# Refining a Minibinder Against a DUF664 Protein

A histidine on one of the target's helices gave this site its character: in the starting model, two phenylalanines of the binder lay against it, while a glutamate linked it to two other histidines. The target was a DUF664 domain-containing protein from Flavobacteriales, and the design was a 94-residue minibinder.

Target sequence, possibly a single domain: MKDFLNDIFEYHYFYNQKLVAEFETHQEKIPQSTFNLFCHCLNAHQIWNARILKEEKFEVHQLHHLKDLPQLIDKNHAKTLQIIKEFDLAQVIPYQNSKGKSFSNSIRDILYHIANHYTHHKGQIVADFRRNKIEPLVTDYIFYKRDN

Starting design: MLLLSLSSSSSKRKLSLAEQEAFVRELVRRLRRRKRRRAGAAGAAEVDRRAERFLEDQLRTLRRFADEDDEDFSFSAEELAKAILEGIEQRGRF

Folding the sequences together gives this model.
Amino acid sequence: MKDFLNDIFEYHYFYNQKLVAEFETHQEKIPQSTFNLFCHCLNAHQIWNARILKEEKFEVHQLHHLKDLPQLIDKNHAKTLQIIKEFDLAQVIPYQNSKGKSFSNSIRDILYHIANHYTHHKGQIVADFRRNKIEPLVTDYIFYKRDN
Amino acid sequence: MLLLSLSSSSSKRKLSLAEQEAFVRELVRRLRRRKRRRAGAAGAAEVDRRAERFLEDQLRTLRRFADEDDEDFSFSAEELAKAILEGIEQRGRF
């Protein structure tokens, strides 16, 4: 399980770096709302890591400058690898949503949610690239595994 | 003005998707009107085209957030105005 989760987060880390390069190259074509969607993914990743590690969470709608994203991507990734290495994946994490409602989930389920959330929105980001006449980034996991 | 009015005490309440869409439509309508005055008659059609595309992009993204059914990611009017206006300043879009 831990090795599988490491592989999944390496896949998302790889494509996070590629997405930064796409935003840098195509700033004039990519809608602001598409960039906000990528910031949303990175904020959610930080927030879930922070819930597990009991650290300060980002604001949900926090924007980032494009120049700062590489450091955020690296930090999120390092924190997730730390969690996989150091925590029992069956450990249950209590947290509250923005309305103060209490929930609890295992670290395993939280980590899977982060990965699934990335997959969901990265599909939407790539569709936006195509809509804006940018050559689509190939994000299929199995193609990544063939080359890595 | 709309943004000052919306940064009052009621502007911090989290909005439903329908309320978020209505807010974005009104904000874009006001920005379009201001940009049309600057562009004059000769530039008005281009401003309208850019405003329509900008609005479509914003609504698409709001609906994508709502598809998560994640209450942590609901916007207040203040948060939504900030996200849109700061984004325009940073990236120069619309």
């Amino acid at each position: 399980m831990k090795d599988f989760l490491n592989d999944i987060f390496e896949y998302h880390y790889f494509y996070n770096q590629k997405l930064v390069a796409e935003f840098e190259t195509h700033q004039e074509k990519i809608p602001q709302s598409t960039f906000n969607l990528f910031c949303h993914c990175l904020n959610a990743h930080q927030i879930w890591n922070a819930r597990i590690l009991k650290e300060e969470k980002f604001e949900v709608h926090q924007l980032h400058h494009l120049k700062d994203l590489p450091q955020l991507i690296d930090k999120n990734h390092a924190k997730t690898l730390q969690i996989i290495k150091e925590f029992d994946l069956a450990q249950v994490i209590p947290y509250q949503n923005s309305k103060g409602k209490s929930f609890s989930n295992s670290i395993r389920d939280i980590l899977y949610h982060i990965a699934n959330h990335y997959t969901h929105h990265k599909g939407q980001i790539v569709a936006d690239f195509r809509r804006n006449k940018i050559e689509p980034l190939v994000t299929d996991y199995i193609f990544y595994k063939r080359d890595n | 003005m709309l943004l000052l009015s919306l940064s009052s005490s009621s502007s911090k309440r989290k909005l439903s998707l329908a309320e978020q869409e209505a807010f974005v439509r009104e904000l874009v309508r006001r920005l379009r009107r201001r940009k049309r005055r600057r562009a004059g008659a000769a530039g008005a059609a281009e401003v309208d085209r850019r405003a329509e595309r900008f609005l479509e992009d914003q609504l698409r993204t709001l609906r994508r957030f709502a598809d998560e059914d994640d209450e942590d990611f609901s916007f207040s009017a203040e948060e939504l105005a900030k996200a849109i206006l700061e984004g325009i300043e940073q990236r120069g879009r619309f």

The binder met the target through its second helix, its third helix and the acidic loop between them. All structures and outcomes described here were computed predictions, untested by experiment.

## Trial 1: E71H and F75L

It seemed from the prediction that E71H and F75L, placed in the starting design, were unfavorable to binding. In the binder's loop, Glu71 had formed a salt bridge with target Lys99. Histidine kept a backbone hydrogen bond to target Ser98 but lost the lysine, while Leu75 touched target His61 as Phe75 had. The missing charge pair was a plausible cause, although the substitutions were not separated. Neither was kept.

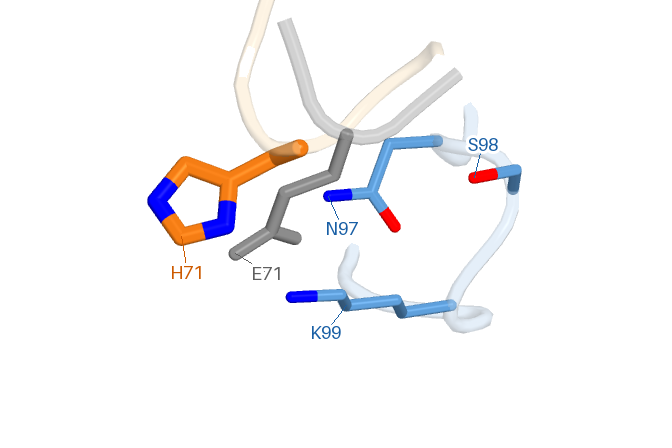
E71H, with the old side chain in gray, the new one in orange, and target Asn97, Ser98 and Lys99 in blue. Here and below, any dashes link polar atoms that lie close in one sampled model; the text follows the consensus of the predictions, so the two can differ.

## Trial 2: R93D

When R93D was made, predicted binding stayed about where it was. Near the binder's C-terminus, Arg93 had hydrogen-bonded to the backbone of target Glu28. Aspartate instead lay against target Pro31 and Gln32 and bonded to the latter's backbone. One attachment apparently made up for the other, and the starting design was retained.

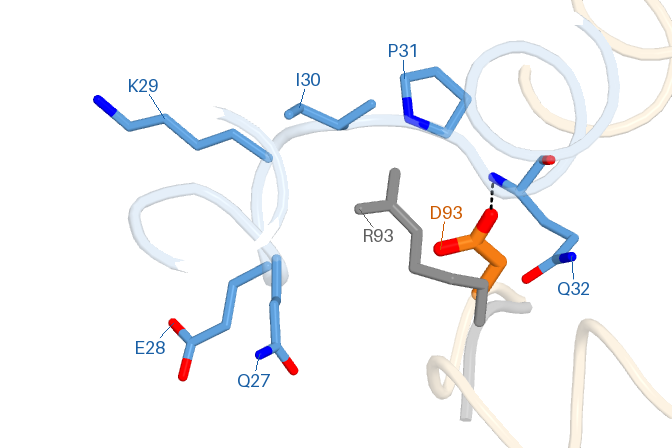
R93D beside the target segment from Gln27 to Gln32.

## Trial 3: D72L

Swapping in D72L left a binder predicted to be about equally good. Loop residue Asp72 gave up a salt bridge with target Arg51, contact with Asn97 and a hydrogen bond to the Ser98 backbone. Leucine settled against target Val60 and Ser98, so nonpolar packing may have offset the polar losses. It was not adopted.

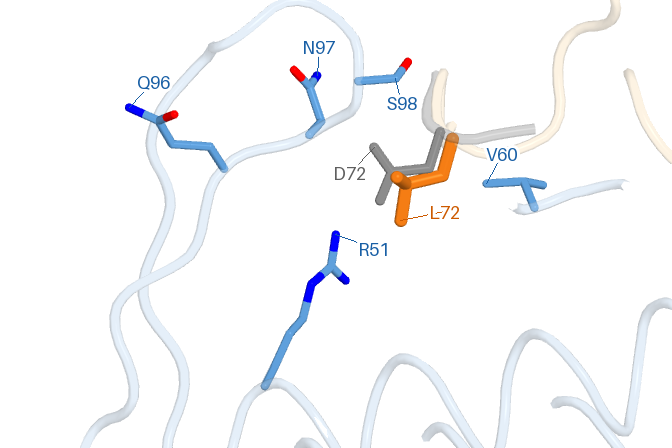
D72L among target Arg51, Val60, Asn97 and Ser98.

## Trial 4: R60N and F75L

Judged against the best design so far, R60N with F75L greatly diminished predicted binding. Arg60, on the binder's second helix, had rested against target Arg131 despite their like charges, and binder Phe75 had touched target His61. The variant could not be placed reliably on the target, so no new contacts explained the loss. Both substitutions were discarded.

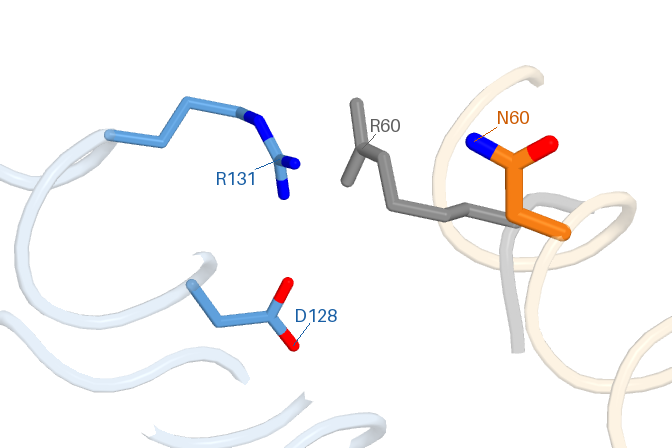
R60N with target Asp128 and Arg131.

## Trial 5: R53A and R91Y

With R53A and R91Y, the modelled interaction was undermined. Binder Arg53, on the second helix, had only grazed target Asn132, and alanine made no lasting contact. Arg91, on the third helix, had hydrogen-bonded to target Gln32 and the backbones of Gln27 and Ile30. Tyrosine, which lacks arginine's several hydrogen bond donors, kept only the packing against target Phe35. This looked the likelier source of the decline, though it was not tested alone. The pair was dropped.

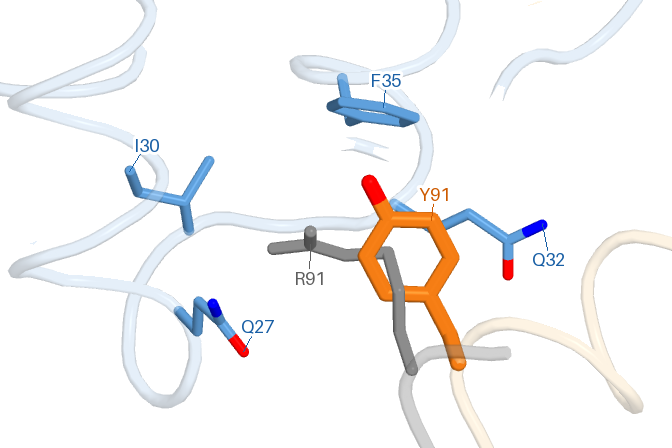
R91Y near target Gln27, Ile30, Gln32 and Phe35.

## Trial 6: F65Y and E68L

F65Y together with E68L was a large loss for predicted binding. Phe65, on the binder's second helix, had lain against target Leu37 and His40, while loop residue Glu68 had hydrogen-bonded to target His40, His117 and His121. Leucine's side chain cannot make such bonds, which suggested a cause, but no dependable bound structure emerged and the pair alone could not apportion the loss. The starting design remained in place.

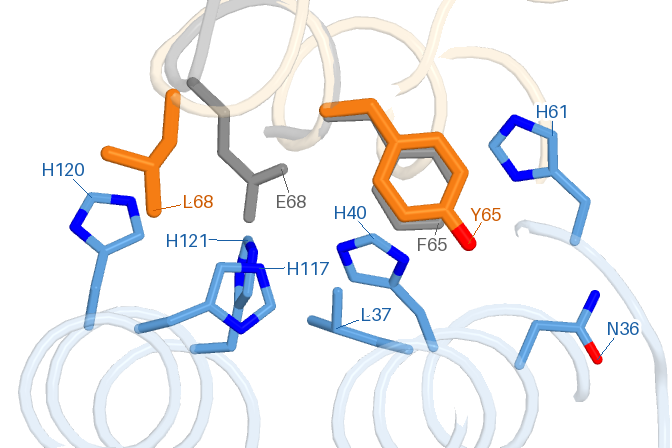
E68L and F65Y with target residues including Leu37, His40, His117 and His121.

## Trial 7: R64L and S74N

R64L and S74N, placed in the best design so far, seemed strongly unfavorable to modelled binding. Arg64, on the binder's second helix, had touched target Gln124 and formed a salt bridge with Asp128. Loop residue Ser74 had bonded through its backbone to target His61. Removing the positive charge may have been costly, but the variant's position on the target was too uncertain to confirm this. Neither substitution went forward.

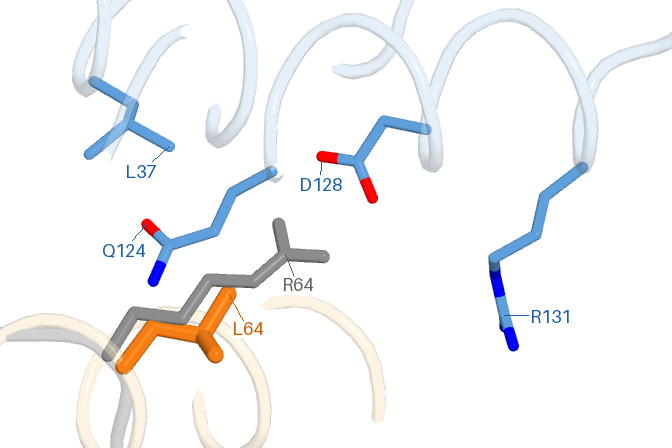
R64L with target Leu37, Gln124, Asp128 and Arg131.

## Trial 8: R64W and F75P

When R64W and F75P were made, predicted binding went down. Binder Trp64 lay across target Leu37, Gln124 and Asp128 but could not keep the salt bridge, which passed to binder Arg60. Pro75 still touched target His61, yet its neighbor Ser74 lost its backbone bond to that histidine, perhaps because proline constrained the loop. Either substitution could have contributed, and both were set aside.

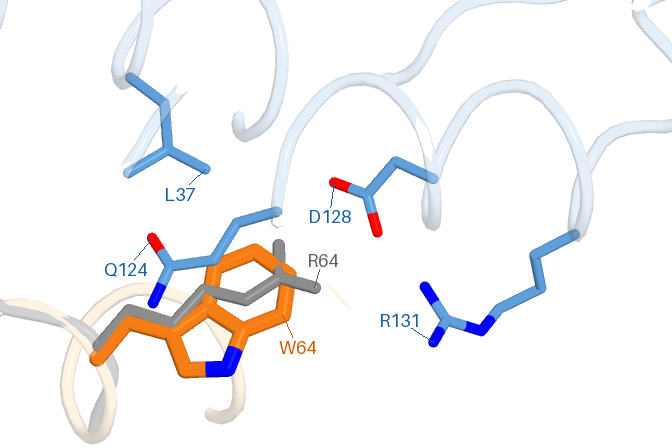
R64W with target Leu37, Gln124, Asp128 and Arg131.

## Trial 9: A83F

Swapping in A83F left the design a stronger predicted binder. On its third helix, Ala83 had scarcely reached target Asn36 and Leu63. Phenylalanine packed against both and against target His61, suggesting that the ring filled space left open by the methyl group. Binder Asp57 also rearranged, hydrogen-bonding to target Gln32 and Ser33. This variant became the best design so far.

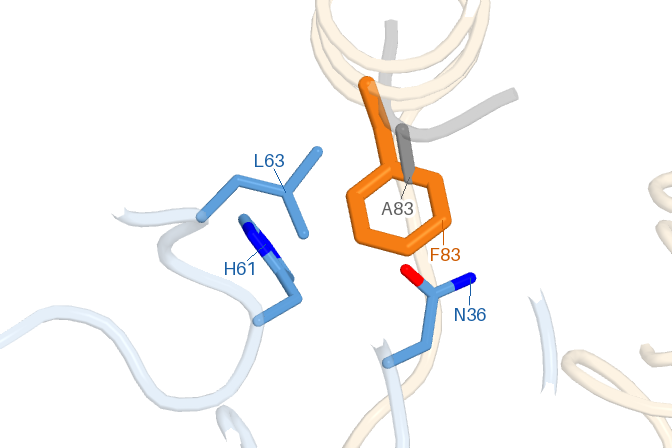
A83F beside target Asn36, His61 and Leu63.

## Trial 10: R64W

Judged against the design carrying Phe83, R64W alone conferred greatly diminished predicted binding. Binder Arg64 had touched target Leu37 and paired with Asp128. Tryptophan spread over target Ser33, Leu37, Gln124 and Asp128, but without the salt bridge. Together with the earlier leucine and tryptophan variants, this implied that charge mattered more here than contact area. Arginine stayed.

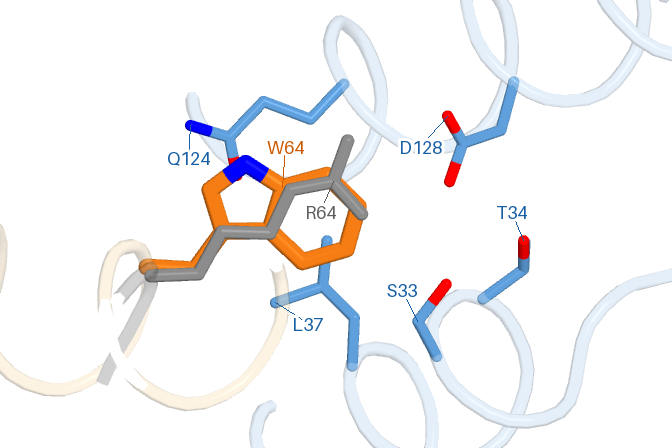
R64W among target Ser33, Leu37, Gln124 and Asp128.

## Trial 11: E68R

Owing to E68R, the computed interaction was weakened. In the current design, binder Glu68 had hydrogen-bonded to target His121, whereas arginine lost that bond and leaned against target His120. The histidine cluster probably suited a carboxylate, which accepts hydrogen bonds, better than a long, positively charged donor. Glutamate was retained.

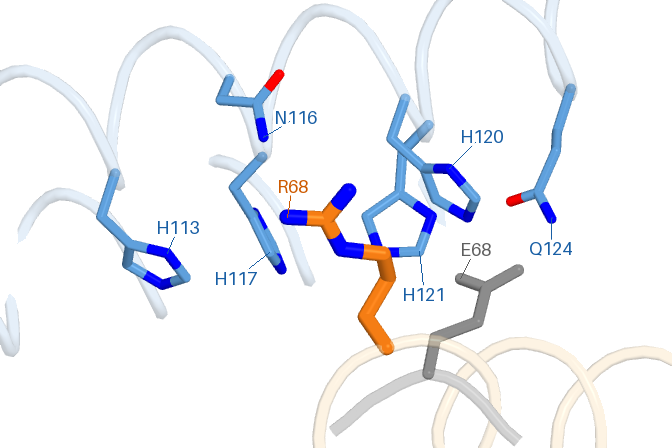
E68R near target His113, His117, His120 and His121.

## Trial 12: R60K and F65Y

R60K with F65Y was a gain for predicted binding. Binder Lys60 stayed near target Arg131 but lacked arginine's contact with target Ser33. Binder Tyr65 preserved the ring's packing against target His40 and His61 and added a hydrogen bond to the Asn36 backbone. The hydroxyl may have helped, although its effect was not isolated. The result also pointed toward E68L as the likelier problem in Trial 6. Both substitutions were carried forward.

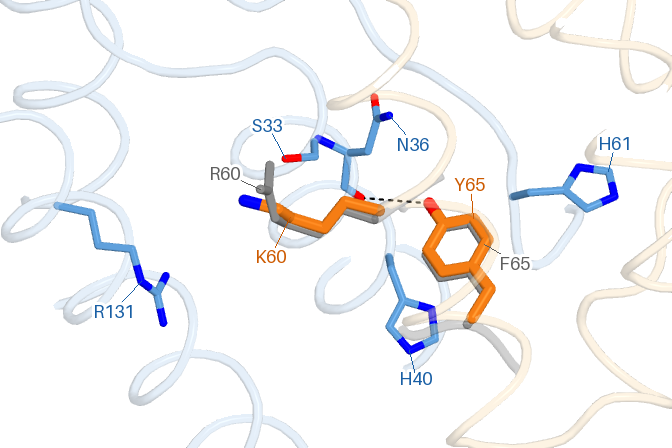
F65Y and R60K with target Ser33, Asn36, His40, His61 and Arg131.

## Trial 13: E68D and F73A

It seemed that E68D and F73A, placed in the best design so far, were of little consequence for predicted binding. Binder Asp68, though shorter than glutamate, still hydrogen-bonded to target His40, His117 and His121. Further along the loop, Phe73 had packed against target His40 and Val60, whereas alanine only brushed Val60 and His61. The contacts did not clearly explain why losing the ring cost so little. The pair was not kept.

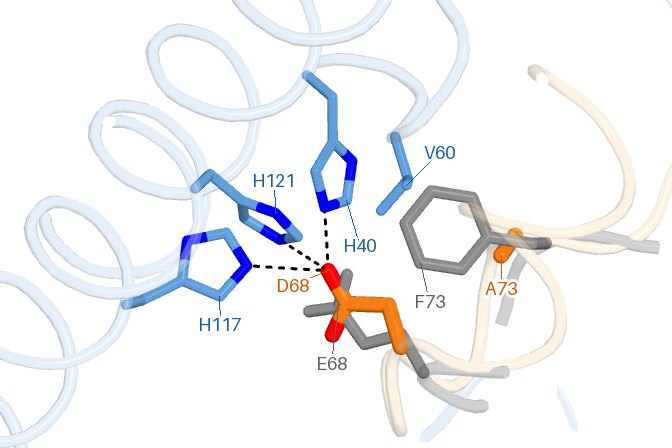
E68D and F73A with target His40, Val60, His117 and His121.

## Trial 14: D67E and S74R

When D67E and S74R were made, predicted binding went up. At the end of the binder's second helix, neither Asp67 nor Glu67 held a steady contact, and Arg74, like serine, only skimmed target His61. Direct contacts therefore offered no explanation. Nearby, the backbones of binder Asp69 and Asp70 gained hydrogen bonds to target Lys99 and Asn97, respectively, hinting that the loop had settled differently. Both substitutions were adopted.

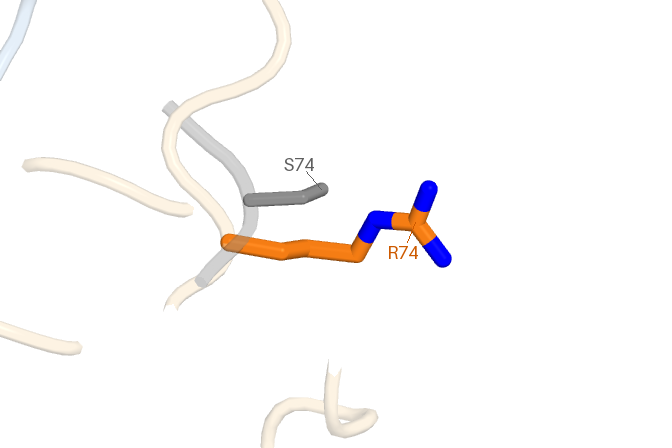
S74R, with no target residue close enough to be drawn.

## Trial 15: E68D and F73A

Swapping in E68D and F73A again, now alongside Glu67 and Arg74, left a weaker predicted binder. Binder Glu68 had been only lightly touching target His40 and His121, and aspartate restored hydrogen bonds to the cluster. However, Ala73 again gave up the packing against target His40 and Val60, and binder Lys60 lost a salt bridge with target Asp128. Those losses may have outweighed the gain. A pair tolerated in one background had become costly in another, and it was rejected.

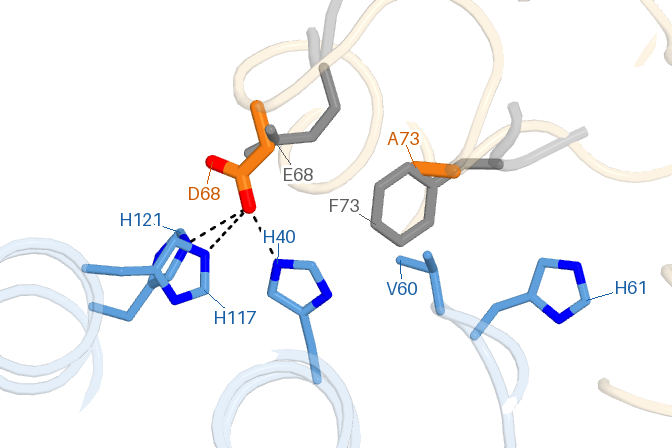
E68D and F73A with target His40, Val60, His61, His117 and His121.

## What the predictions favored

The best design overall came from Trial 14 and carried R60K, F65Y, D67E, S74R and A83F. It was predicted to bind far better than the starting design, with a confidently modelled interface.

Final design: MLLLSLSSSSSKRKLSLAEQEAFVRELVRRLRRRKRRRAGAAGAAEVDRRAERFLEDQLKTLRRYAEEDDEDFRFSAEELAKFILEGIEQRGRF

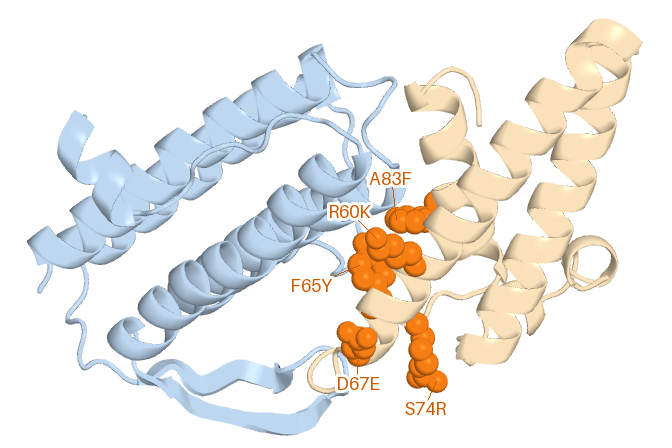
The final complex, with the target in pale blue, the binder in pale orange and the substituted side chains as orange spheres.

The predictions most clearly favored an aromatic ring at binder position 83, against target Asn36 and Leu63, and arginine at position 64, opposite target Asp128. Paired substitutions gave less direct support to lysine at binder position 60, also near Asp128, and tyrosine at 65, against target His61. Binder Asp57, never varied, hydrogen-bonded to target Gln32 and Ser33.

In the binder's loop, the predictions favored an acid at 68 near the histidine cluster, glutamate at 71, which finally paired with target Arg51, and phenylalanines at 73 and 75 against target His40, Val60 and His61. Binder Glu67 and Arg74 helped as a pair, apparently indirectly, while positions 72 and 93 each tolerated the one replacement tried.

The changes to avoid were a hydrophobic residue at binder position 64 and arginine or, probably, leucine at 68. Asparagine at 60 and tyrosine at 91 were also suspect, though tested only in pairs. Overall, predicted binding benefited from bulk added where there was room, and tended to suffer when bulk displaced the charged groups facing target Asp128 and the histidines.